The starting design is a 65-residue minibinder made of two helices joined by a short loop. It lies across helices and neighbouring loops of its target, the orfA transposase protein of insertion sequence ISRm10-1 from Alphaproteobacteria.

Target sequence: MGQALSDDLRIRVLKASAAGMSARQAAARFGVGISTAIRWIARAKEGELTPRPQGWRRPSAVDAHEEFVVALIEERKDVTLDEMVQRLSVERQVKISRSALGAWLRGRGWTFKKRPHTHWSKTGRMS

Starting binder sequence: SREEELAAIDAQLEQLYEDYNPILDLLRRAYDNGFEEGERFFEEAREYFNEEIERVMRRRARVAA

Predicted structure:
């Protein structure tokens, strides 16, 4: 009984997402938690991933300003993507979205960690 | 008690990180694969969990003070 209803809700959330509705909007519309809607949609989109040829990376406007971005993180390890986007725009005349900057940082081995406190960390030697 | 409240907050944070960390991996994979729709979705999801974690961490700091 509850399984059949839950599967129906999941399908409706997925159809709404495919039609362009945000996870928040779909969650509100069907009365499910936002984290639940995100989890369902994320699993569906994970199935759409296809490996790129090894070594390929999308070029970015930020490539020439890597030292500047690293300096922002070294100045404050808890600097936000919004702050970095603003600083790049104002100080370097580089326009980039938050998501593109985030992907750029992650592609260069940076991870934003929340424990024990928020901070950017460089991928590398972990014990 | 304060100890009980902190423990509940820590359990909430643990669950948020369990949801958050897979989104970070999917965002990286979407970027690597040129899956632009996925990049947009996973970044929005990342922002949601980031905001929720920050909110809960601020509450934890107040309770611990």
């Amino acid at each position: 009984m509850g399984q059949a209803l839950s599967d129906d809700l999941r399908i409706r959330v997925l159809k709404a997402s495919a039609a362009g509705m945000s996870a928040r909007q779909a969650a509100a519309r069907f009365g499910v938690g936002i984290s639940t809607a995100i989890r369902w949609i994320a699993r569906a989109k994970e199935g759409e991933l296809t490996p790129r040829p090894q070594g390929w990376r999308r070029p970015s406007a930020v490539d020439a300003h890597e030292e500047f971005v690293v300096a922002l993180i070294e100045e404050r390890k808890d600097v936000t993507l919004d702050e970095m986007v603003q600083r790049l725009s104002v100080e370097r005349q580089v326009k980039i979205s938050r998501s593109a900057l985030g992907a750029w940082l992650r592609g260069r081995g940076w991870t934003f960690k929340k424990r024990p406190h928020t901070h950017w960390s460089k991928t590398g030697r972990m014990s | 008690s304060r100890e009980e409240e902190l423990a509940a907050i820590d359990a909430q944070l643990e669950q948020l990180y369990e949801d958050y960390n897979p989104i970070l991996d999917l965002l990286r994979r979407a970027y690597d694969n040129g899956f632009e729709e996925g990049e947009r979705f996973f970044e929005e999801a990342r922002e949601y969990f980031n905001e929720e974690i920050e909110r809960v961490m601020r509450r934890r700091a107040r309770v611990a003070a």

The binder's second helix sets F41, F42, Y48 and F49 against the target's helical stretch from I34 to K45. From the first helix, binder D19 and R29 form salt bridges with target R39 and E46. All structures and outcomes here come from computed predictions, with nothing measured. Each design is compared with the reference, the best design so far, beginning with this one.

## Design 1: I23V, L26M, R29H

What happens when the binder's first helix takes I23V, L26M and R29H together? The design comes out far behind in the prediction and is dropped. In the reference, I23 grazes target I38 and A42, L26 rests against target E46, and R29 pairs with E46 while touching target L49. The variant cannot be placed reliably, so its contacts are unknown. A shorter, mostly neutral histidine would probably give up the salt bridge, but no single swap can be blamed.

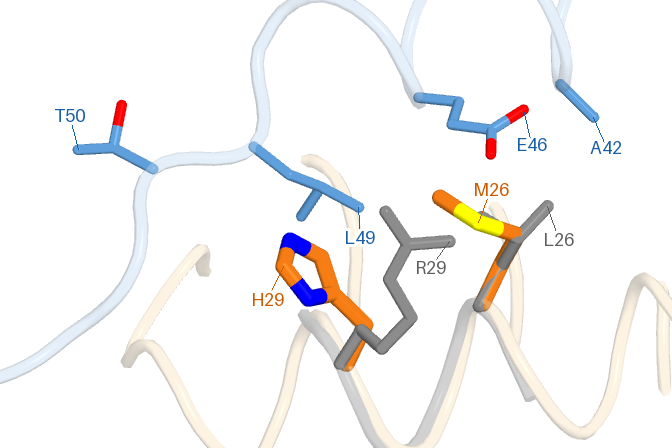
L26M and R29H near target A42, E46, L49 and T50, with the variant overlaid on the earlier pose, old side chains in gray, new ones in orange and target residues in blue. Each close-up shows one of several predicted models, with close polar atoms joined by dashes; only those that persist from model to model count as bonds in the text.

## Design 2: Y20N

How does Y20N, a lone swap in the first helix, fare? It falls far behind in the prediction, and the reference stays. Binder Y20 has no stable target contact, and the variant has no dependable placement, so contacts do not explain the loss. Asparagine is a poor helix former, and the ring may also help support the binder's shape.

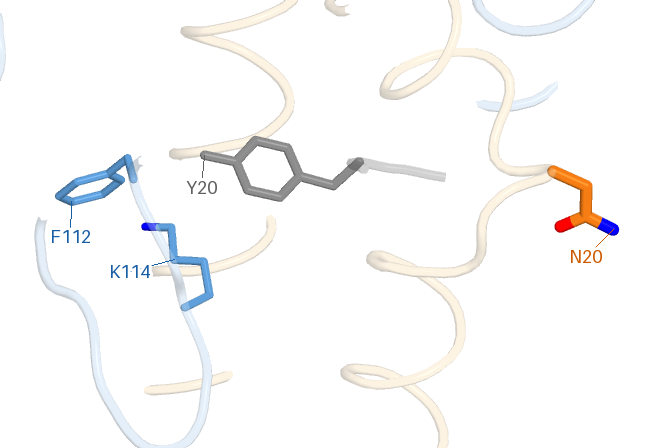
Y20N near target F112 and K114, with the variant overlaid on the earlier pose.

## Design 3: R29I, F35N, Y48A

What about R29I in the first helix, F35N in the loop and Y48A in the second helix? The prediction puts this design behind, so none is kept. Binder I29 touches target L49 and P51 but cannot form the salt bridge to E46. N35 keeps target L49 while losing K45 and E48, and A48 only brushes the target I34 and I38 surface that tyrosine covers. New contacts elsewhere, including binder D25 with target R106, apparently do not compensate.

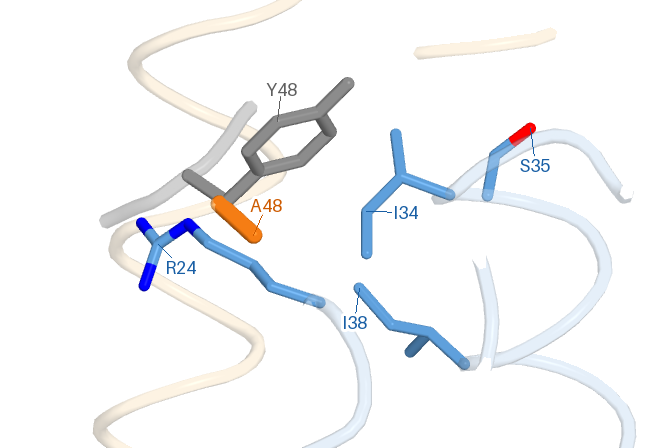
Y48A beside target R24, I34, S35 and I38.

## Design 4: L27Y, Y31E, E36N

Where do L27Y and Y31E in the first helix, with E36N in the second, leave the binder? It comes out behind in the prediction, and the reference holds. Binder Y31 lies against target R58 and A103, whereas E31 merely skims S99. Neither Y27 nor N36 finds a lasting partner. The whole binder shifts, and its E37 loses the salt bridge to target K45. Removing the ring at 31 may contribute, though that swap is not tested alone.

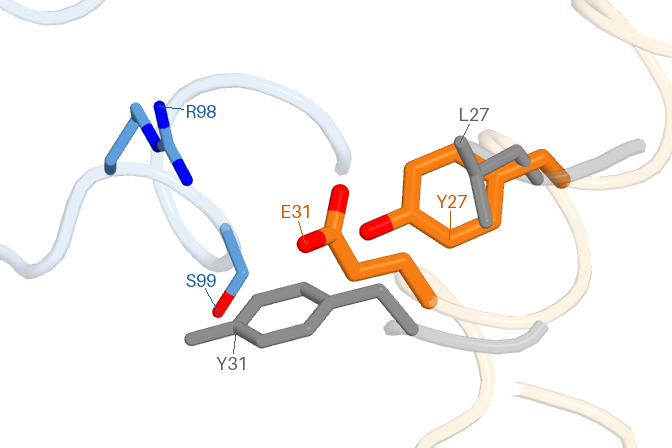
Y31E and L27Y near target R98 and S99, with the old binder overlaid on the new pose.

## Design 5: P22W

What does P22W do within the first helix? It comes out ahead in the prediction and becomes the reference. The proline makes no sustained target contact, while tryptophan lies against target R39, A42 and R43, although binder A45 loses its packing against target I38. A broad ring suits alanine's methyl group and the long side chains of arginine. Replacing proline may also steady the helix.

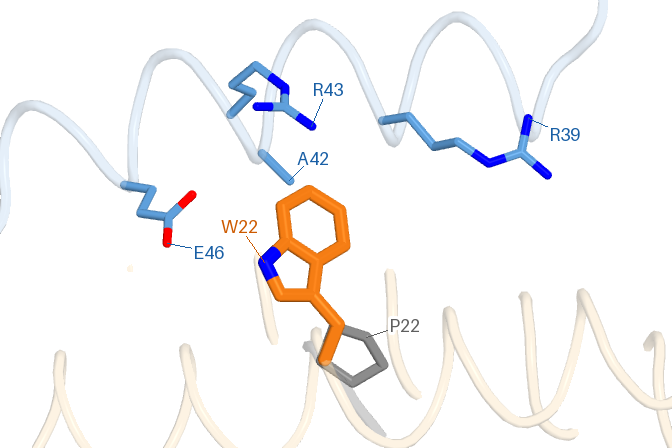
P22W beside target R39, A42, R43 and E46.

## Design 6: N50F

With W22 in place, what comes of N50F in the second helix? The prediction is about level, so N50 stays. The asparagine just reaches target K114, and phenylalanine settles more fully against it. Covering a flexible lysine in a loop seems to add little here.

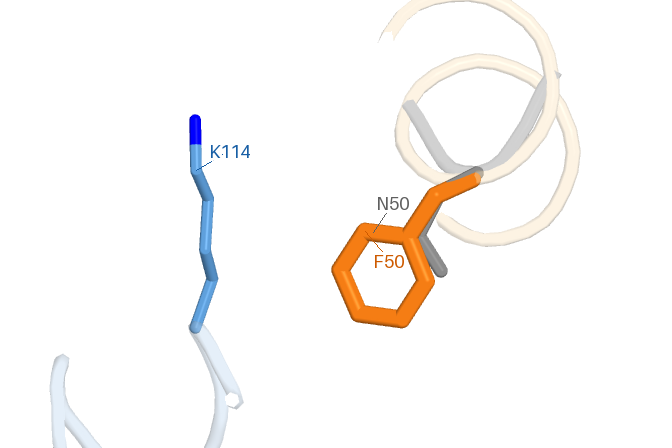
N50F near target K114, with the old binder overlaid on the new pose.

## Design 7: L24N

How does the first helix respond to the polar swap L24N? The design roughly ties with the reference in the prediction and is set aside. Binder L24 has no regular partner in this pose, and N24 only grazes target R106, T111 and F112, so little appears to be lost or gained.

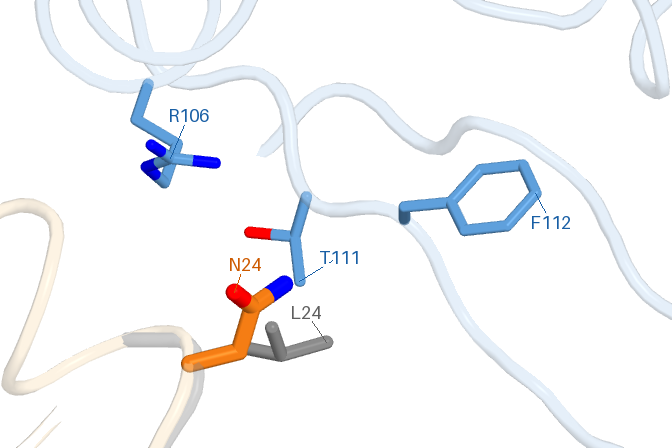
L24N near target R106, T111 and F112, with the old binder overlaid on the new pose.

## Design 8: M57R

What if M57R puts a positive charge late in the second helix? The prediction hardly moves, and the reference is unchanged. Arginine reaches target T118, where methionine has no steady partner, but binder F35 loses touch with target K45. These changes may offset each other.

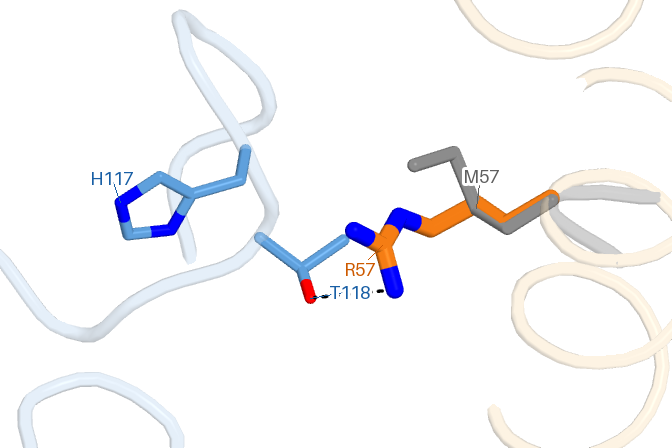
M57R near target H117 and T118, with the old binder overlaid on the new pose.

## Design 9: E36K

What follows from the charge reversal E36K at the start of the second helix? It lands neither ahead nor behind in the prediction and is not kept. Binder E36 has no lasting target contact, while K36 sits near the like charge of target R58. Meanwhile binder R46 gains a hydrogen bond to target S99, possibly balancing that repulsion.

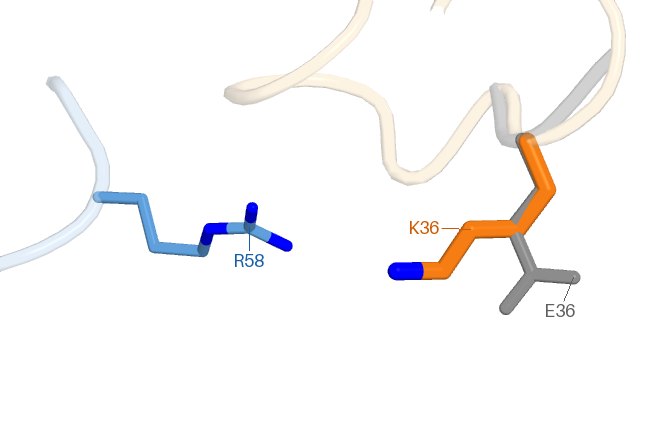
E36K near target R58, with the old binder overlaid on the new pose.

## Design 10: R46A, R55E, M57E

How does a more negative second helix, with R46A, R55E and M57E, compare? This design moves ahead in the prediction, and all three swaps enter the reference. None of the old side chains holds the target steadily. Now binder E57 forms a salt bridge with target R115, A46 lightly touches target S99, and E55 remains without a partner. Binder Y17 also gains contact with target F112, and E47 a hydrogen bond to target S99. Added negative charge plausibly suits this basic surface, though the credit belongs to the group.

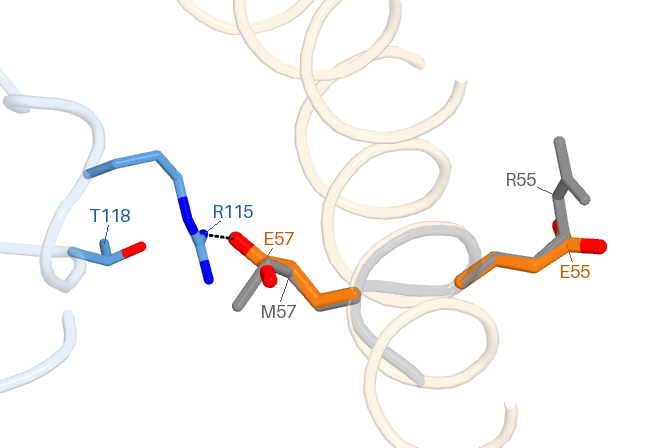
M57E and R55E with target R115 and T118, the old binder overlaid on the new pose.

## Design 11: L27F, N33W, A45R

What do larger side chains bring, with L27F and N33W in the first helix and A45R in the second? Together they finish behind in the prediction and are discarded. Binder F27 adds target A100 to its neighbours, and R45 leans on target I38. W33 spreads over target R52, P53 and Q54 but gives up asparagine's hydrogen bond to the T50 backbone. Binder Y31 loses target A100 and A103, and F41 loses I38, suggesting that the added bulk displaces existing contacts.

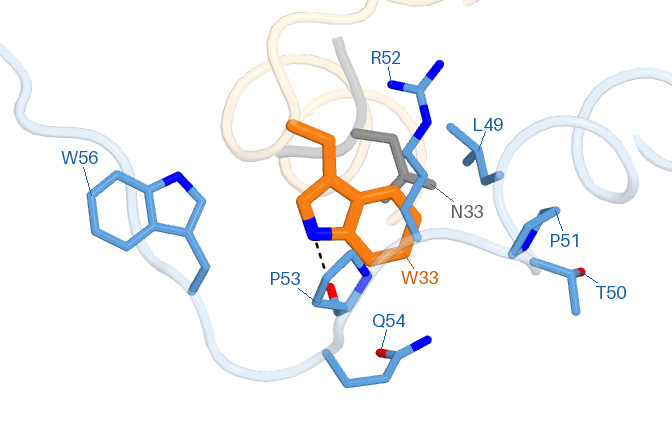
N33W beside target L49 through Q54 and W56.

## Design 12: Y17L, W22Y, N33L

Where does a first helix carrying Y17L, W22Y and N33L stand? It draws about even in the prediction, leaving the reference in place. Binder L17 keeps target F112 and K114 and adds K113 and T118. Y22 trades tryptophan's contacts for packing and a hydrogen bond with target E46. L33 loses the bond to target T50 but reaches R52. Gains and losses may cancel, so no swap is shown to be neutral alone.

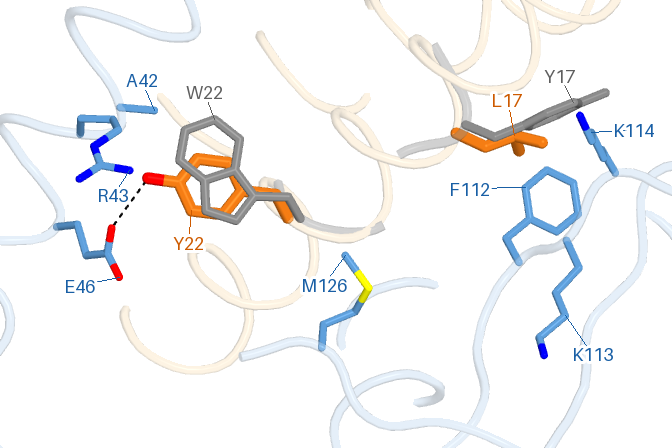
Y17L and W22Y with target A42, R43, E46, F112, K113 and K114.

## Design 13: W22V, F41L, E47K

What results from W22V in the first helix plus F41L and E47K in the second? The prediction places the design far behind, and it is dropped. Binder V22 loses the hold on target R39, A42 and R43. L41 retains target K45 but lets go of I38, I41 and A42. K47 forfeits both the salt bridge to target R98 and the hydrogen bond to S99. Smaller hydrophobic groups and a reversed charge could each contribute.

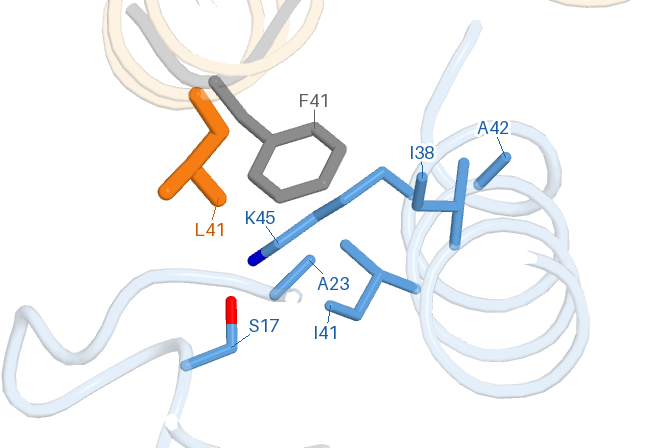
F41L among target S17, A23, I38, I41, A42 and K45.

## Design 14: E57D

What is the effect of shortening a second-helix acid with E57D? The result is roughly level in the prediction, and E57 stays. Aspartate loses the salt bridge to target R115 and finds no replacement. That bridge alone therefore seems unlikely to explain design 10, and overall charge may matter more.

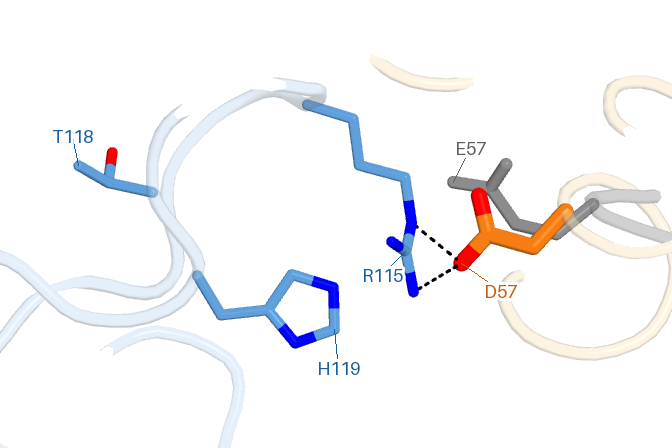
E57D near target R115, T118 and H119.

## Design 15: L24W, R29K, F35M

How do L24W and R29K in the first helix combine with F35M in the loop? They come out behind in the prediction, so the reference stands. By now binder L24 touches target G102 and R106, and tryptophan extends this to L81, S99 and F112. However, K29 loses the salt bridge to target E46, and M35 keeps only target L49. Binder L27 also parts from target S99 and A103, perhaps through crowding by the new ring.

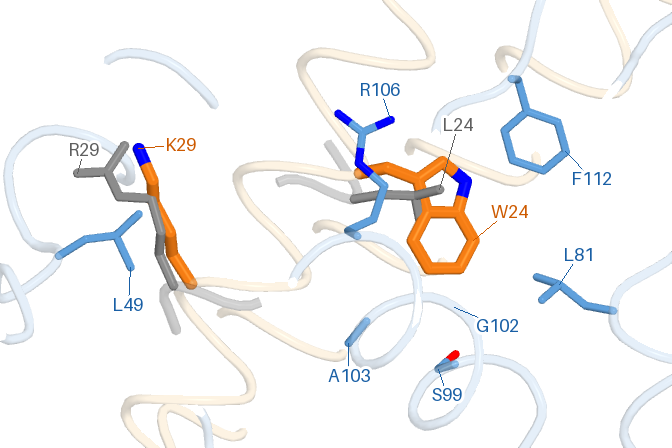
L24W and R29K with target L49, L81, S99, G102, A103, R106 and F112.

## Design 16: N50F

What does the second-helix swap N50F do on the current reference? This time it pulls ahead in the prediction and is carried forward. Binder N50 here lies against target R98 and hydrogen bonds to it. Phenylalanine gives up the bond but keeps the packing, while binder Y17 gains a hydrogen bond to the target K114 backbone and binder E54 a salt bridge with that lysine. In design 6 the ring meets K114 instead, so its value seems to depend on how the surrounding binder sits.

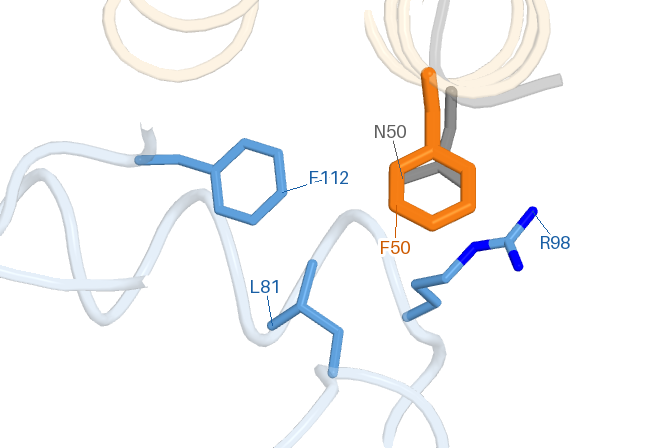
N50F beside target L81, R98 and F112.

## Design 17: L24Y

How does L24Y fare on its own in the first helix? It ends far behind in the prediction, and leucine stays. Tyrosine keeps leucine's contacts with target G102, A103 and R106 and adds S99. Yet binder Y17, E54 and E57 each lose an interaction with target K114. The larger ring may wedge against the target helix and loosen the neighbouring loop contacts.

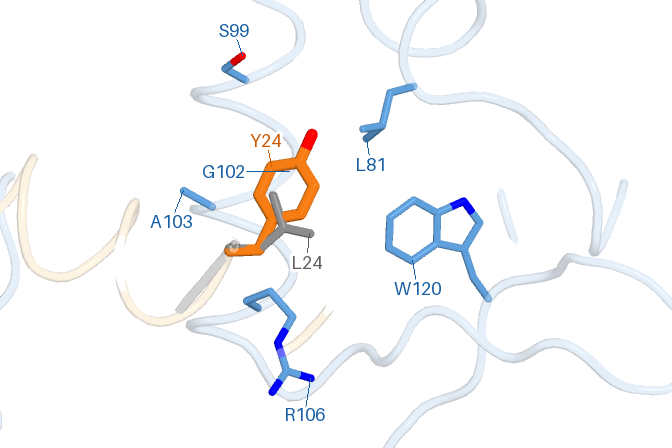
L24Y among target L81, S99, G102, A103, R106 and W120.

## Design 18: Y48G

What happens with Y48G in the second helix? The design trails far behind in the prediction and is not kept. Binder Y48 covers target I34, S35 and I38, and glycine retains none of this. Distant contacts go too, including the salt bridge from binder D25 to target R106. Lost packing is a likely cause, consistent with Y48A in design 3, and glycine may also weaken the helix.

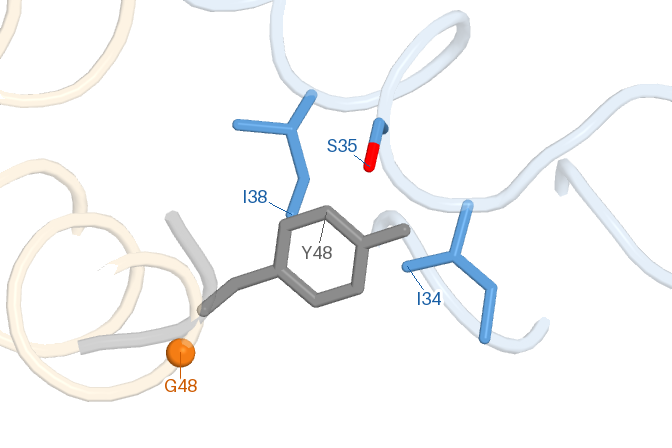
Y48G beside target I34, S35 and I38.

## What the target wants

The best overall is design 16, which carries P22W, R46A, N50F, R55E and M57E. It comes out far ahead of the start in the prediction, with a confidently modelled interface.

Final binder sequence: SREEELAAIDAQLEQLYEDYNWILDLLRRAYDNGFEEGERFFEEAAEYFFEEIEEVERRRARVAA

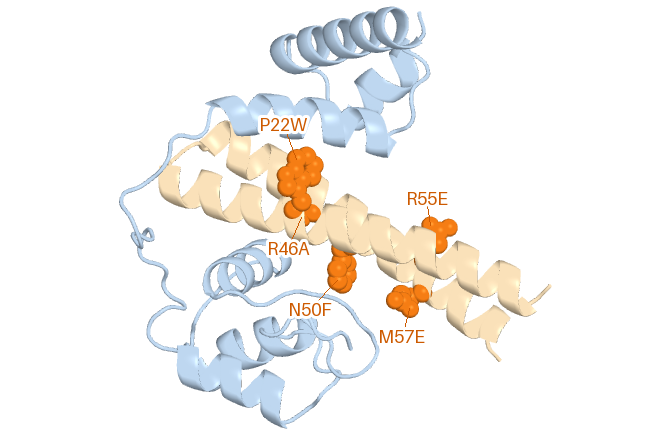
The final complex, with the target in pale blue, the binder in pale orange and side chains that differ from the start as orange spheres.

The predictions favor aromatic cover along the target helix from I34 to K45, supplied by binder W22, F41, F42, Y48 and F49. Single swaps support W22 and Y48 most directly. They also favor keeping binder Y20, which ends up against target F112, and placing phenylalanine at 50 once it can meet target R98. Against target G102 and A103, leucine at binder position 24 is preferred to tyrosine.

Around this core, the predictions favor acidic side chains facing the target's basic ones: binder D19 with R39, D25 with R106, E47 and E51 with R98, and E54 with K114. The bridge from binder E57 to target R115 appears dispensable. Binder R29 pairing with target E46, N33 bonding to target T50, and the rings of binder Y31 and F35 look worth keeping, though that evidence comes from combined swaps.

The changes to avoid, by these predictions, are stripping rings from the core, putting a positive charge opposite target R98, and adding bulk that gains local contacts at the expense of those elsewhere.